# Shaping a nanobody against YoeB

The target is the bacterial endoribonuclease YoeB: MGYKLKFSKYALKDAKRLEECGLDKKAKEILKILKENPYQNPPPYEKLKGNLRGKLSRRINIQHRIIYEVLDEEKIVKIYRMWTHYK

The starting binder is a 120-residue nanobody: QVQLVESGGGLVQAGGSLRLSCAASGSNLSEYFFGWYRQAPGKQREVVATSFIFSSTSYADSVKGRFTISRDNDKNTVDLQMNNLKPEDTADYYCRAEDILIDPDDKVYWGQGTQVTVSS

The two are predicted to dock like this:
């Protein structure tokens, strides 16, 4: 009865980086929330603006975020990035 | 395209152990959701164990504590270690890979299956 998670290729590369940085446990906790209820609050999420309108953001830490979009009818969460704006 | 080949099935006495292996070819396993499923005679196919990103796993209640799913991305294999086997574990066991990319083509691949028979 939850949501299916789908990932961009960039998000899969981000996942490898998070594992190398030791942030995979925190990222996994957020993914579990997204599977069960992507609108759960707390913990809080942000609605993004501008060219990211329609997407949501949750913090992994002060530098890292998960950027996602919810397709409620399909019960799919599209995960676009799991990283920071840094290159 | 991904091809999945299961191995390791057979006949075992109750209380015994088996290790099933699913060898994948043709793709990078890191881009897939994996699962072991089983189908007993006269029953619908059911999920047994799954493996996902960040080493996430899940198990059917009937196998928790007895079965362990693991993957080796370097060897392109997904294994199911089955301990303390019971007659009700008798079934055909199937490996399933599902593409987790954002793409309208939700590609799903199944292996041919391997038979497990647990005698009392």
């Amino acid at each position: 009865m939850g949501y299916k998670l789908k990932f961009s290729k960039y998000a899969l590369k981000d996942a490898k980086r998070l594992e190398e940085c030791g942030l995979d446990k925190k990222a996994k906790e957020i993914l579990k929330i997204l599977k069960e209820n992507p609108y759960q609050n707390p913990p809080p999420y942000e609605k993004l603006k501008g060219n990211l309108r329609g997407k949501l953001s949750r913090r992994i830490n002060i530098q890292h975020r998960i950027i996602y979009e919810v397709l409620d009818e399909e019960k799919i969460v599209k995960i676009y990035r799991m990283w920071t704006h840094y290159k | 395209q991904v091809q999945l080949v299961e191995s390791g099935g057979g006949l075992v006495q109750a209380g015994g152990s088996l290790r099933l292996s699913c060898a994948a070819s043709g793709s990078n396993l890191s881009e897939y959701f994996f699962g072991w499923y089983r189908q007993a005679p006269g029953k619908q196919r059911e999920v047994v164990a799954t493996s996902f990103i960040f080493s996430s796993t899940s198990y059917a209640d009937s196998v928790k504590g007895r079965f362990t799913i693991s993957r080796d991305n370097d060897k392109n294999t997904v294994d199911l270690q089955m301990n303390n086997l019971k007659p009700e574990d008798t079934a055909d066991y199937y490996c399933r890979a599902e593409d987790i990319l954002i793409d309208p083509d939700d590609k799903v691949y199944w292996g041919q299956g391997t038979q497990v028979t647990v005698s009392s």

The site spans a strand (target Lys4 to Phe7), neighbouring strand residues Lys78 to Tyr80, and a helical surface including Leu12, Ala15, Lys28 and Leu31. It mixes hydrophobic side chains with many lysines. The nanobody meets it with its three binding loops, CDR1, CDR2 and CDR3, and numbering runs sequentially along each chain.

All structures and binding outcomes here come from prediction, not measurement. Each step mutates the working design, the best so far, and is compared with it.

## Step 1: Ile53 to Thr, Phe54 to Tyr, Glu98 to Gln, Ile102 to Leu

These mutations are predicted to weaken binding greatly, and no reliable pose emerges. Originally, Phe54 in CDR2 lies among target Ala15, Leu18, Leu31 and Met82, with Ile53 alongside. Adding hydroxyls to this greasy patch may be costly, as may removing Glu98's salt bridge to target Lys4.

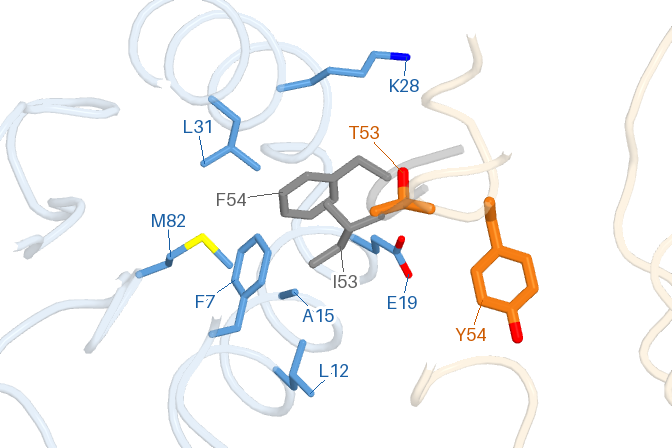
Phe54 to Tyr and Ile53 to Thr, laid onto the earlier pose near target Phe7, Ala15 and Leu31, with old side chains gray, new ones orange and target residues blue. Each close-up shows one of several predicted models, with close polar atoms joined by dashes; the discussion ignores those that don't recur across predictions.

## Step 2: Ser30 to Ile, Phe52 to Leu, Ile53 to Val, Pro104 to Glu

This variant ranks lower. Leu52 only grazes target Leu5 and leaves Phe7, while Val53 loses target Ala15. Shrinking two CDR2 neighbours together may leave this surface underfilled.

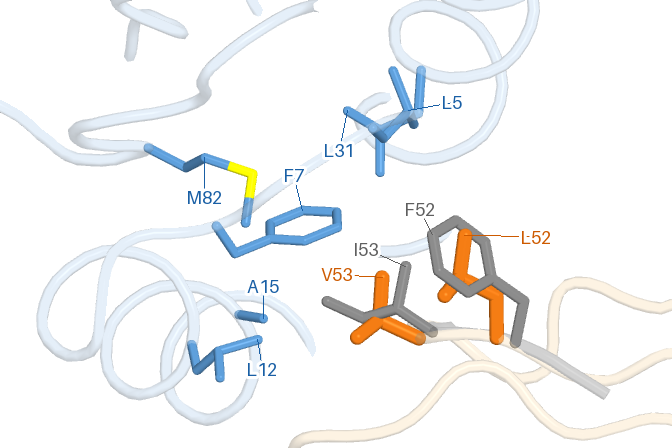
Ile53 to Val and Phe52 to Leu beside target Leu5, Phe7 and Ala15.

## Step 3: Asp99 to Leu, Leu101 to Phe, Ile102 to Leu

Computed binding goes down sharply, with no dependable placement of the nanobody. In the working design, Ile100 and Ile102 in CDR3 form backbone hydrogen bonds with target Phe7. Reshaping the side chains here may disturb that pairing.

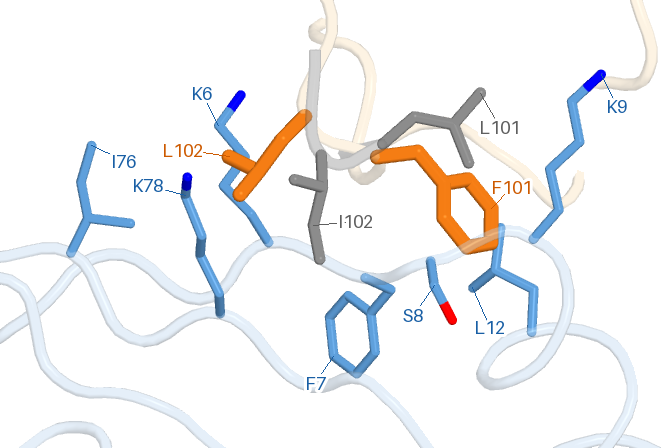
Ile102 to Leu and Leu101 to Phe, laid onto the earlier pose near target Phe7, Lys9 and Lys78.

## Step 4: Glu31 to Tyr, Ser56 to Ile, Pro104 to Glu

The trio is predicted to be helpful and becomes the working design. Tyr31 in CDR1 keeps target Leu12 and adds Lys9, Ile56 settles against target Lys28, and Glu104 makes a backbone hydrogen bond with target Lys6. Lysine's long hydrocarbon stem offers hydrophobic contact, which may explain part of the gain.

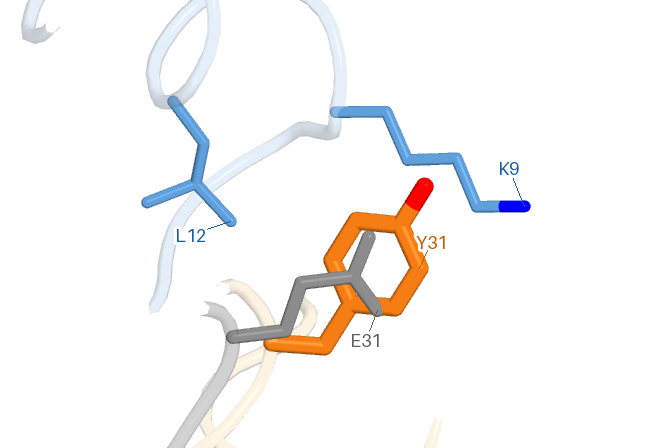
Glu31 to Tyr beside target Lys9 and Leu12.

## Step 5: Phe52 to Val, Leu101 to Lys, Ile102 to Trp, Glu104 to Tyr

The result ranks far worse. Val52 reaches neither target Leu5 nor Phe7, and Lys101 puts a positive charge beside target Lys9. Trp102 adds target Ile79, but that evidently does not rescue the combination.

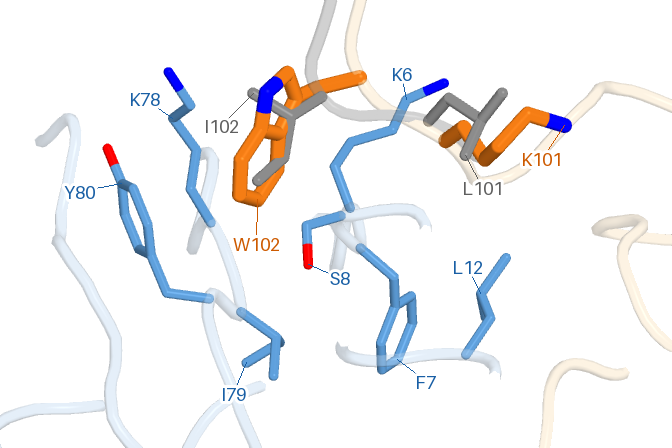
Ile102 to Trp and Leu101 to Lys near target Phe7, Leu12 and Ile79.

## Step 6: Ser55 to Arg, Leu101 to Ile, Asp106 to Ala

Predicted binding weakens. Ala106 gives up salt bridges to target Lys4 and Lys6, a plausible cause, while Arg55 merely brushes target Glu19 and Lys28.

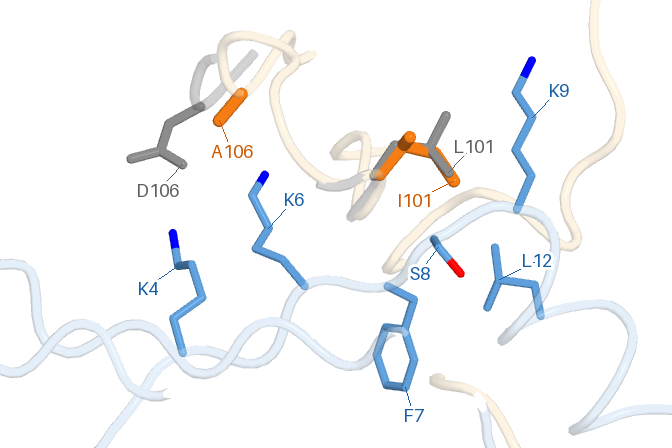
Leu101 to Ile and Asp106 to Ala near target Lys4, Lys6 and Lys9.

## Step 7: Tyr31 to Met, Phe52 to Val, Phe54 to Asp

The set is predicted to be very harmful and yields no trustworthy pose. Asp54 would replace a ring nestled among hydrophobic residues with a negative charge near target Glu19 and Asp24.

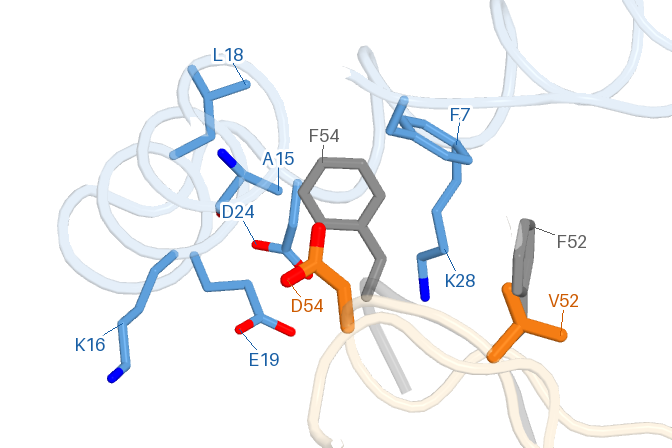
Phe54 to Asp and Phe52 to Val, laid onto the earlier pose near target Phe7, Glu19 and Asp24.

## Step 8: Tyr31 to Gly, Leu101 to Ser, Ile102 to Tyr, Asp106 to Asn

This design ranks much lower. Gly31 abandons target Lys9 and Leu12, and Asn106 trades its salt bridges for hydrogen bonding to target Lys6. Ser101 bonds to the target Phe7 backbone, but this seems poor compensation for lost packing and charge.

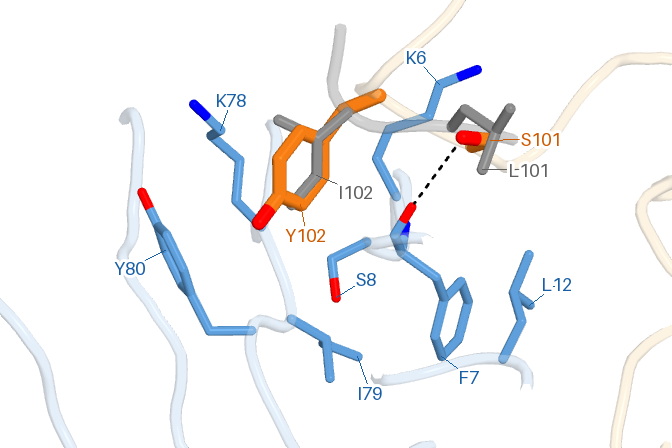
Ile102 to Tyr and Leu101 to Ser near target Phe7, Lys78 and Tyr80.

## Step 9: Ser30 to Val, Ser58 to Asn, Asp99 to Gly, Asp105 to Pro

Computed binding goes up, and all four mutations are carried forward. Gly99 gains a backbone hydrogen bond with target Lys6 as Glu104 loses its own, and the other three have little or no target contact. The contacts do not explain the gain, though glycine and proline might favor a suitable CDR3 shape.

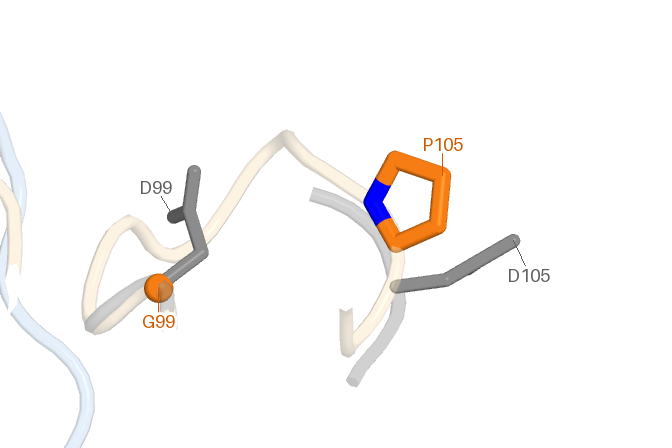
Asp99 to Gly and Asp105 to Pro, with no target residue close enough to draw.

## Step 10: Tyr31 to Asp, Phe52 to Asp

The pair ranks far lower, and its pose is uncertain. Rings that covered target Leu12 and Phe7 become carboxylates, which are costly to shield from water, even on a lysine-rich target.

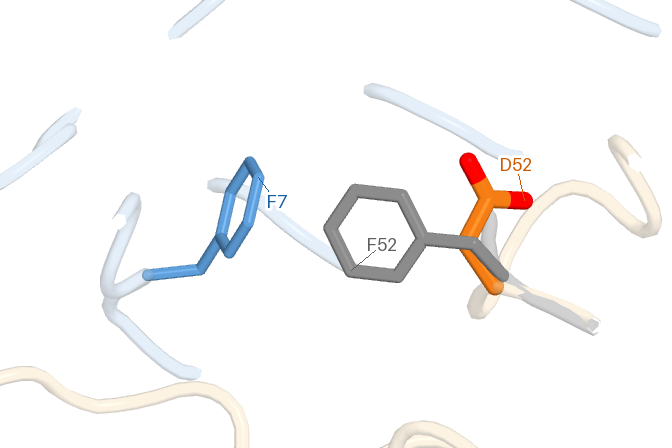
Phe52 to Asp, laid onto the earlier pose beside target Phe7.

## Step 11: Tyr31 to Leu, Phe54 to Val, Ile102 to Tyr

A large drop in binding is predicted. Val54 loses target Leu18, Ala27, Leu31 and Met82, and Leu31 of the nanobody only skims target Leu12. Hydrophobicity without reach appears insufficient.

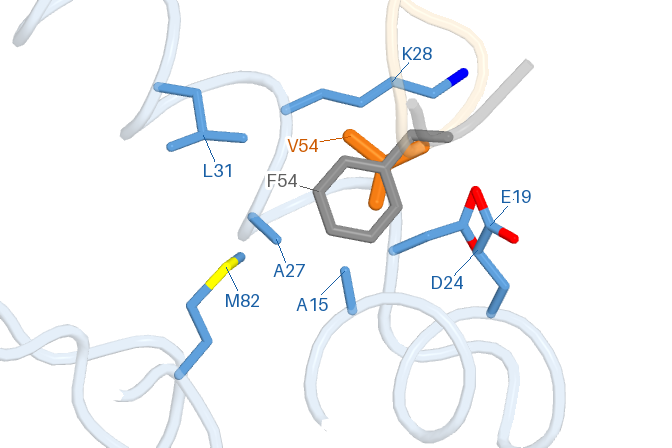
Phe54 to Val near target Ala15, Leu31 and Met82.

## Step 12: Ile53 to Trp, Ile100 to Tyr

These substitutions rank much worse. Trp53 moves from target Phe7 and Leu31 to Leu12 and Ala15, while the unchanged Phe54 loses target Leu18 and Met82. The extra bulk may be prying Phe54 from its seat.

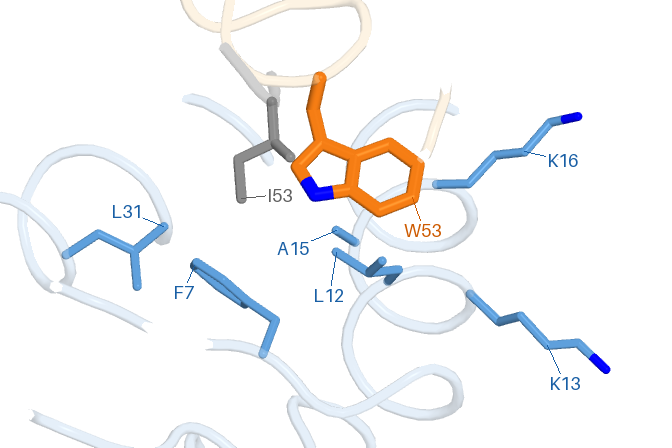
Ile53 to Trp near target Phe7, Leu12 and Ala15.

## Step 13: Tyr31 to Gln, Phe52 to Ile, Phe54 to Lys, Ile56 to Asp

Computed binding falls steeply. Lys54 retains only target Glu19, leaving the hydrophobic patch. Asp56 forms a salt bridge with target Lys35, but that apparently cannot replace the lost packing.

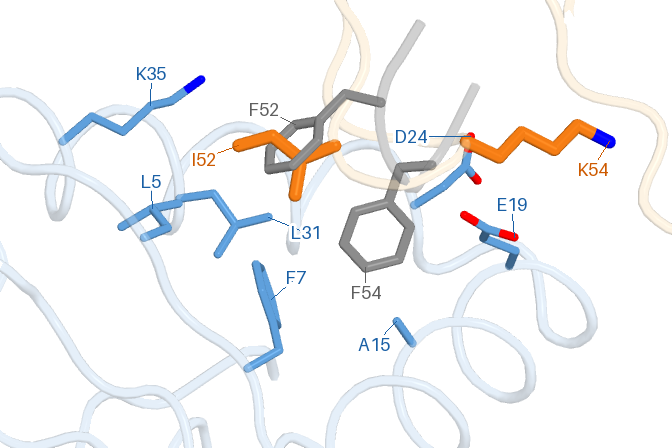
Phe54 to Lys and Phe52 to Ile near target Phe7, Glu19 and Leu31.

## Step 14: Ile100 to Trp, Ile102 to Asn

The mutations are predicted to be harmful. Both positions keep their backbone bonds, yet Trp100 stops packing against target Phe7, and Asn102 loses target Tyr80 while gaining hydrogen bonds. Side-chain fit seems to matter even when backbone pairing survives.

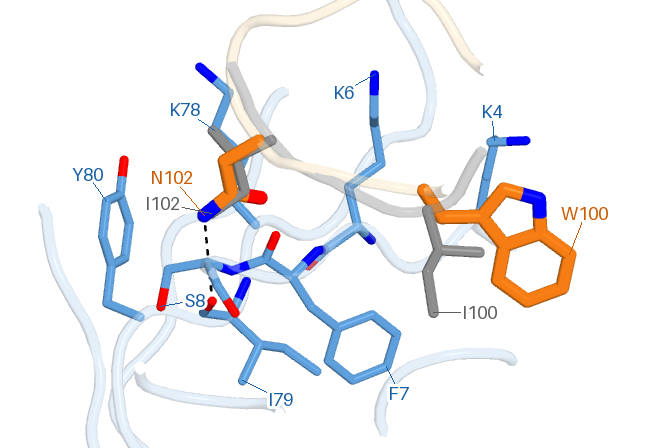
Ile102 to Asn and Ile100 to Trp near target Phe7, Ile79 and Tyr80.

## Step 15: Leu29 to Ile, Phe52 to Leu

This variant ranks higher and becomes the working design. Ile29 makes no lasting target contact, and Leu52 still covers target Phe7. Nearby, Ile53 gains target Leu12, Ile56 gains target Leu31, and Ser55 forms a backbone hydrogen bond with target Lys28, suggesting that CDR2 sits more snugly. Leu52 also appeared in the lower-ranked step 2, so its value may depend on context, such as keeping Ile53.

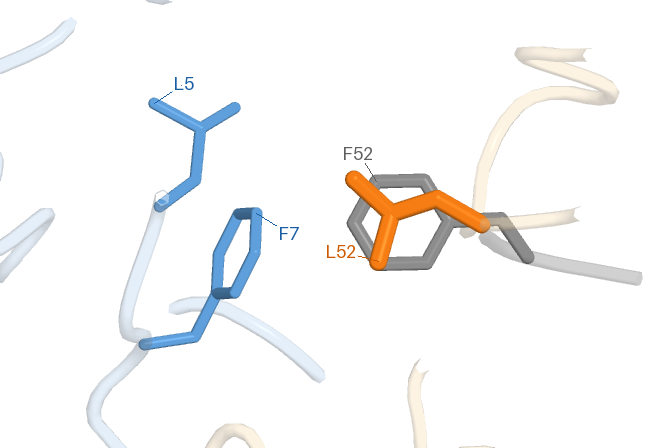
Phe52 to Leu beside target Leu5 and Phe7.

## Step 16: Ser55 to Trp, Glu98 to Tyr, Asp106 to Gln

The combination is predicted to weaken binding. Trp55 spreads over the helical patch, but Ile53 and Phe54 lose contacts, suggesting competition for space. The salt bridges to target Lys4 and Lys6 also disappear.

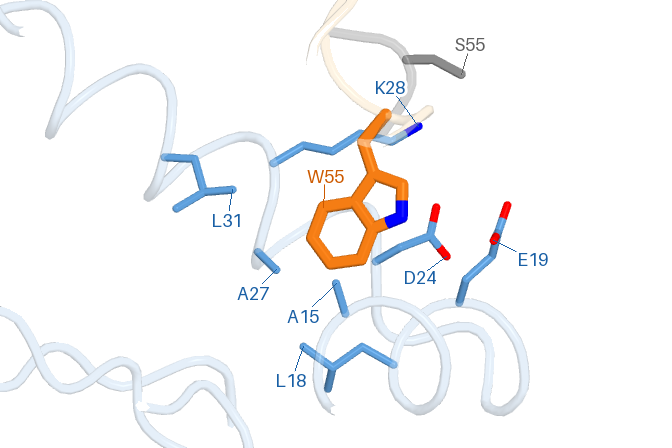
Ser55 to Trp near target Leu18, Lys28 and Leu31.

## The final design

The best design combines steps 4, 9 and 15, ranks far above the start, and has a confidently predicted interface: QVQLVESGGGLVQAGGSLRLSCAASGSNIVYYFFGWYRQAPGKQREVVATSLIFSITNYADSVKGRFTISRDNDKNTVDLQMNNLKPEDTADYYCRAEGILIDEPDKVYWGQGTQVTVSS

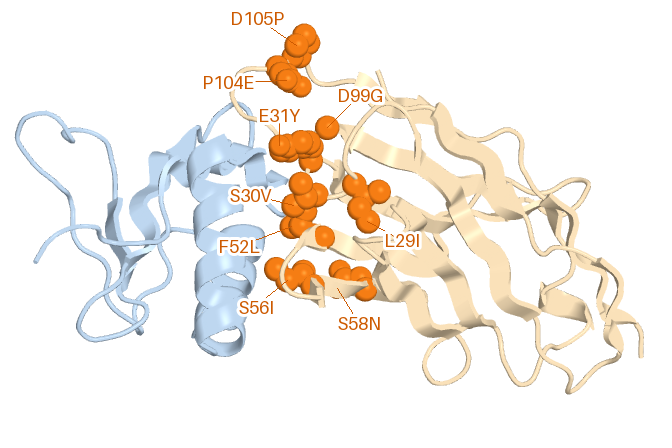
The final complex, with the target pale blue, the binder pale orange and side chains that differ from the start as orange spheres.

## What YoeB wants from a binder

Because mutations came in groups, individual preferences remain inferences. In CDR2, the predictions favor Phe54 on the target's helical patch, flanked by medium hydrophobic side chains at 52, 53 and 56 and a small Ser55. In CDR1, they favor Tyr31 over target Leu12.

In CDR3, they favor Ile100 and Ile102 pairing with the backbone of target Phe7, Leu101 against target Lys9, and the acidic Glu98 and Asp106 facing target Lys4 and Lys6.

They disfavor charges at the hydrophobic positions, bulky rings crowding Phe54, and neutral replacements for those two acids. Every variant that replaced Phe54 or Ile102 ranked lower, even when new contacts appeared.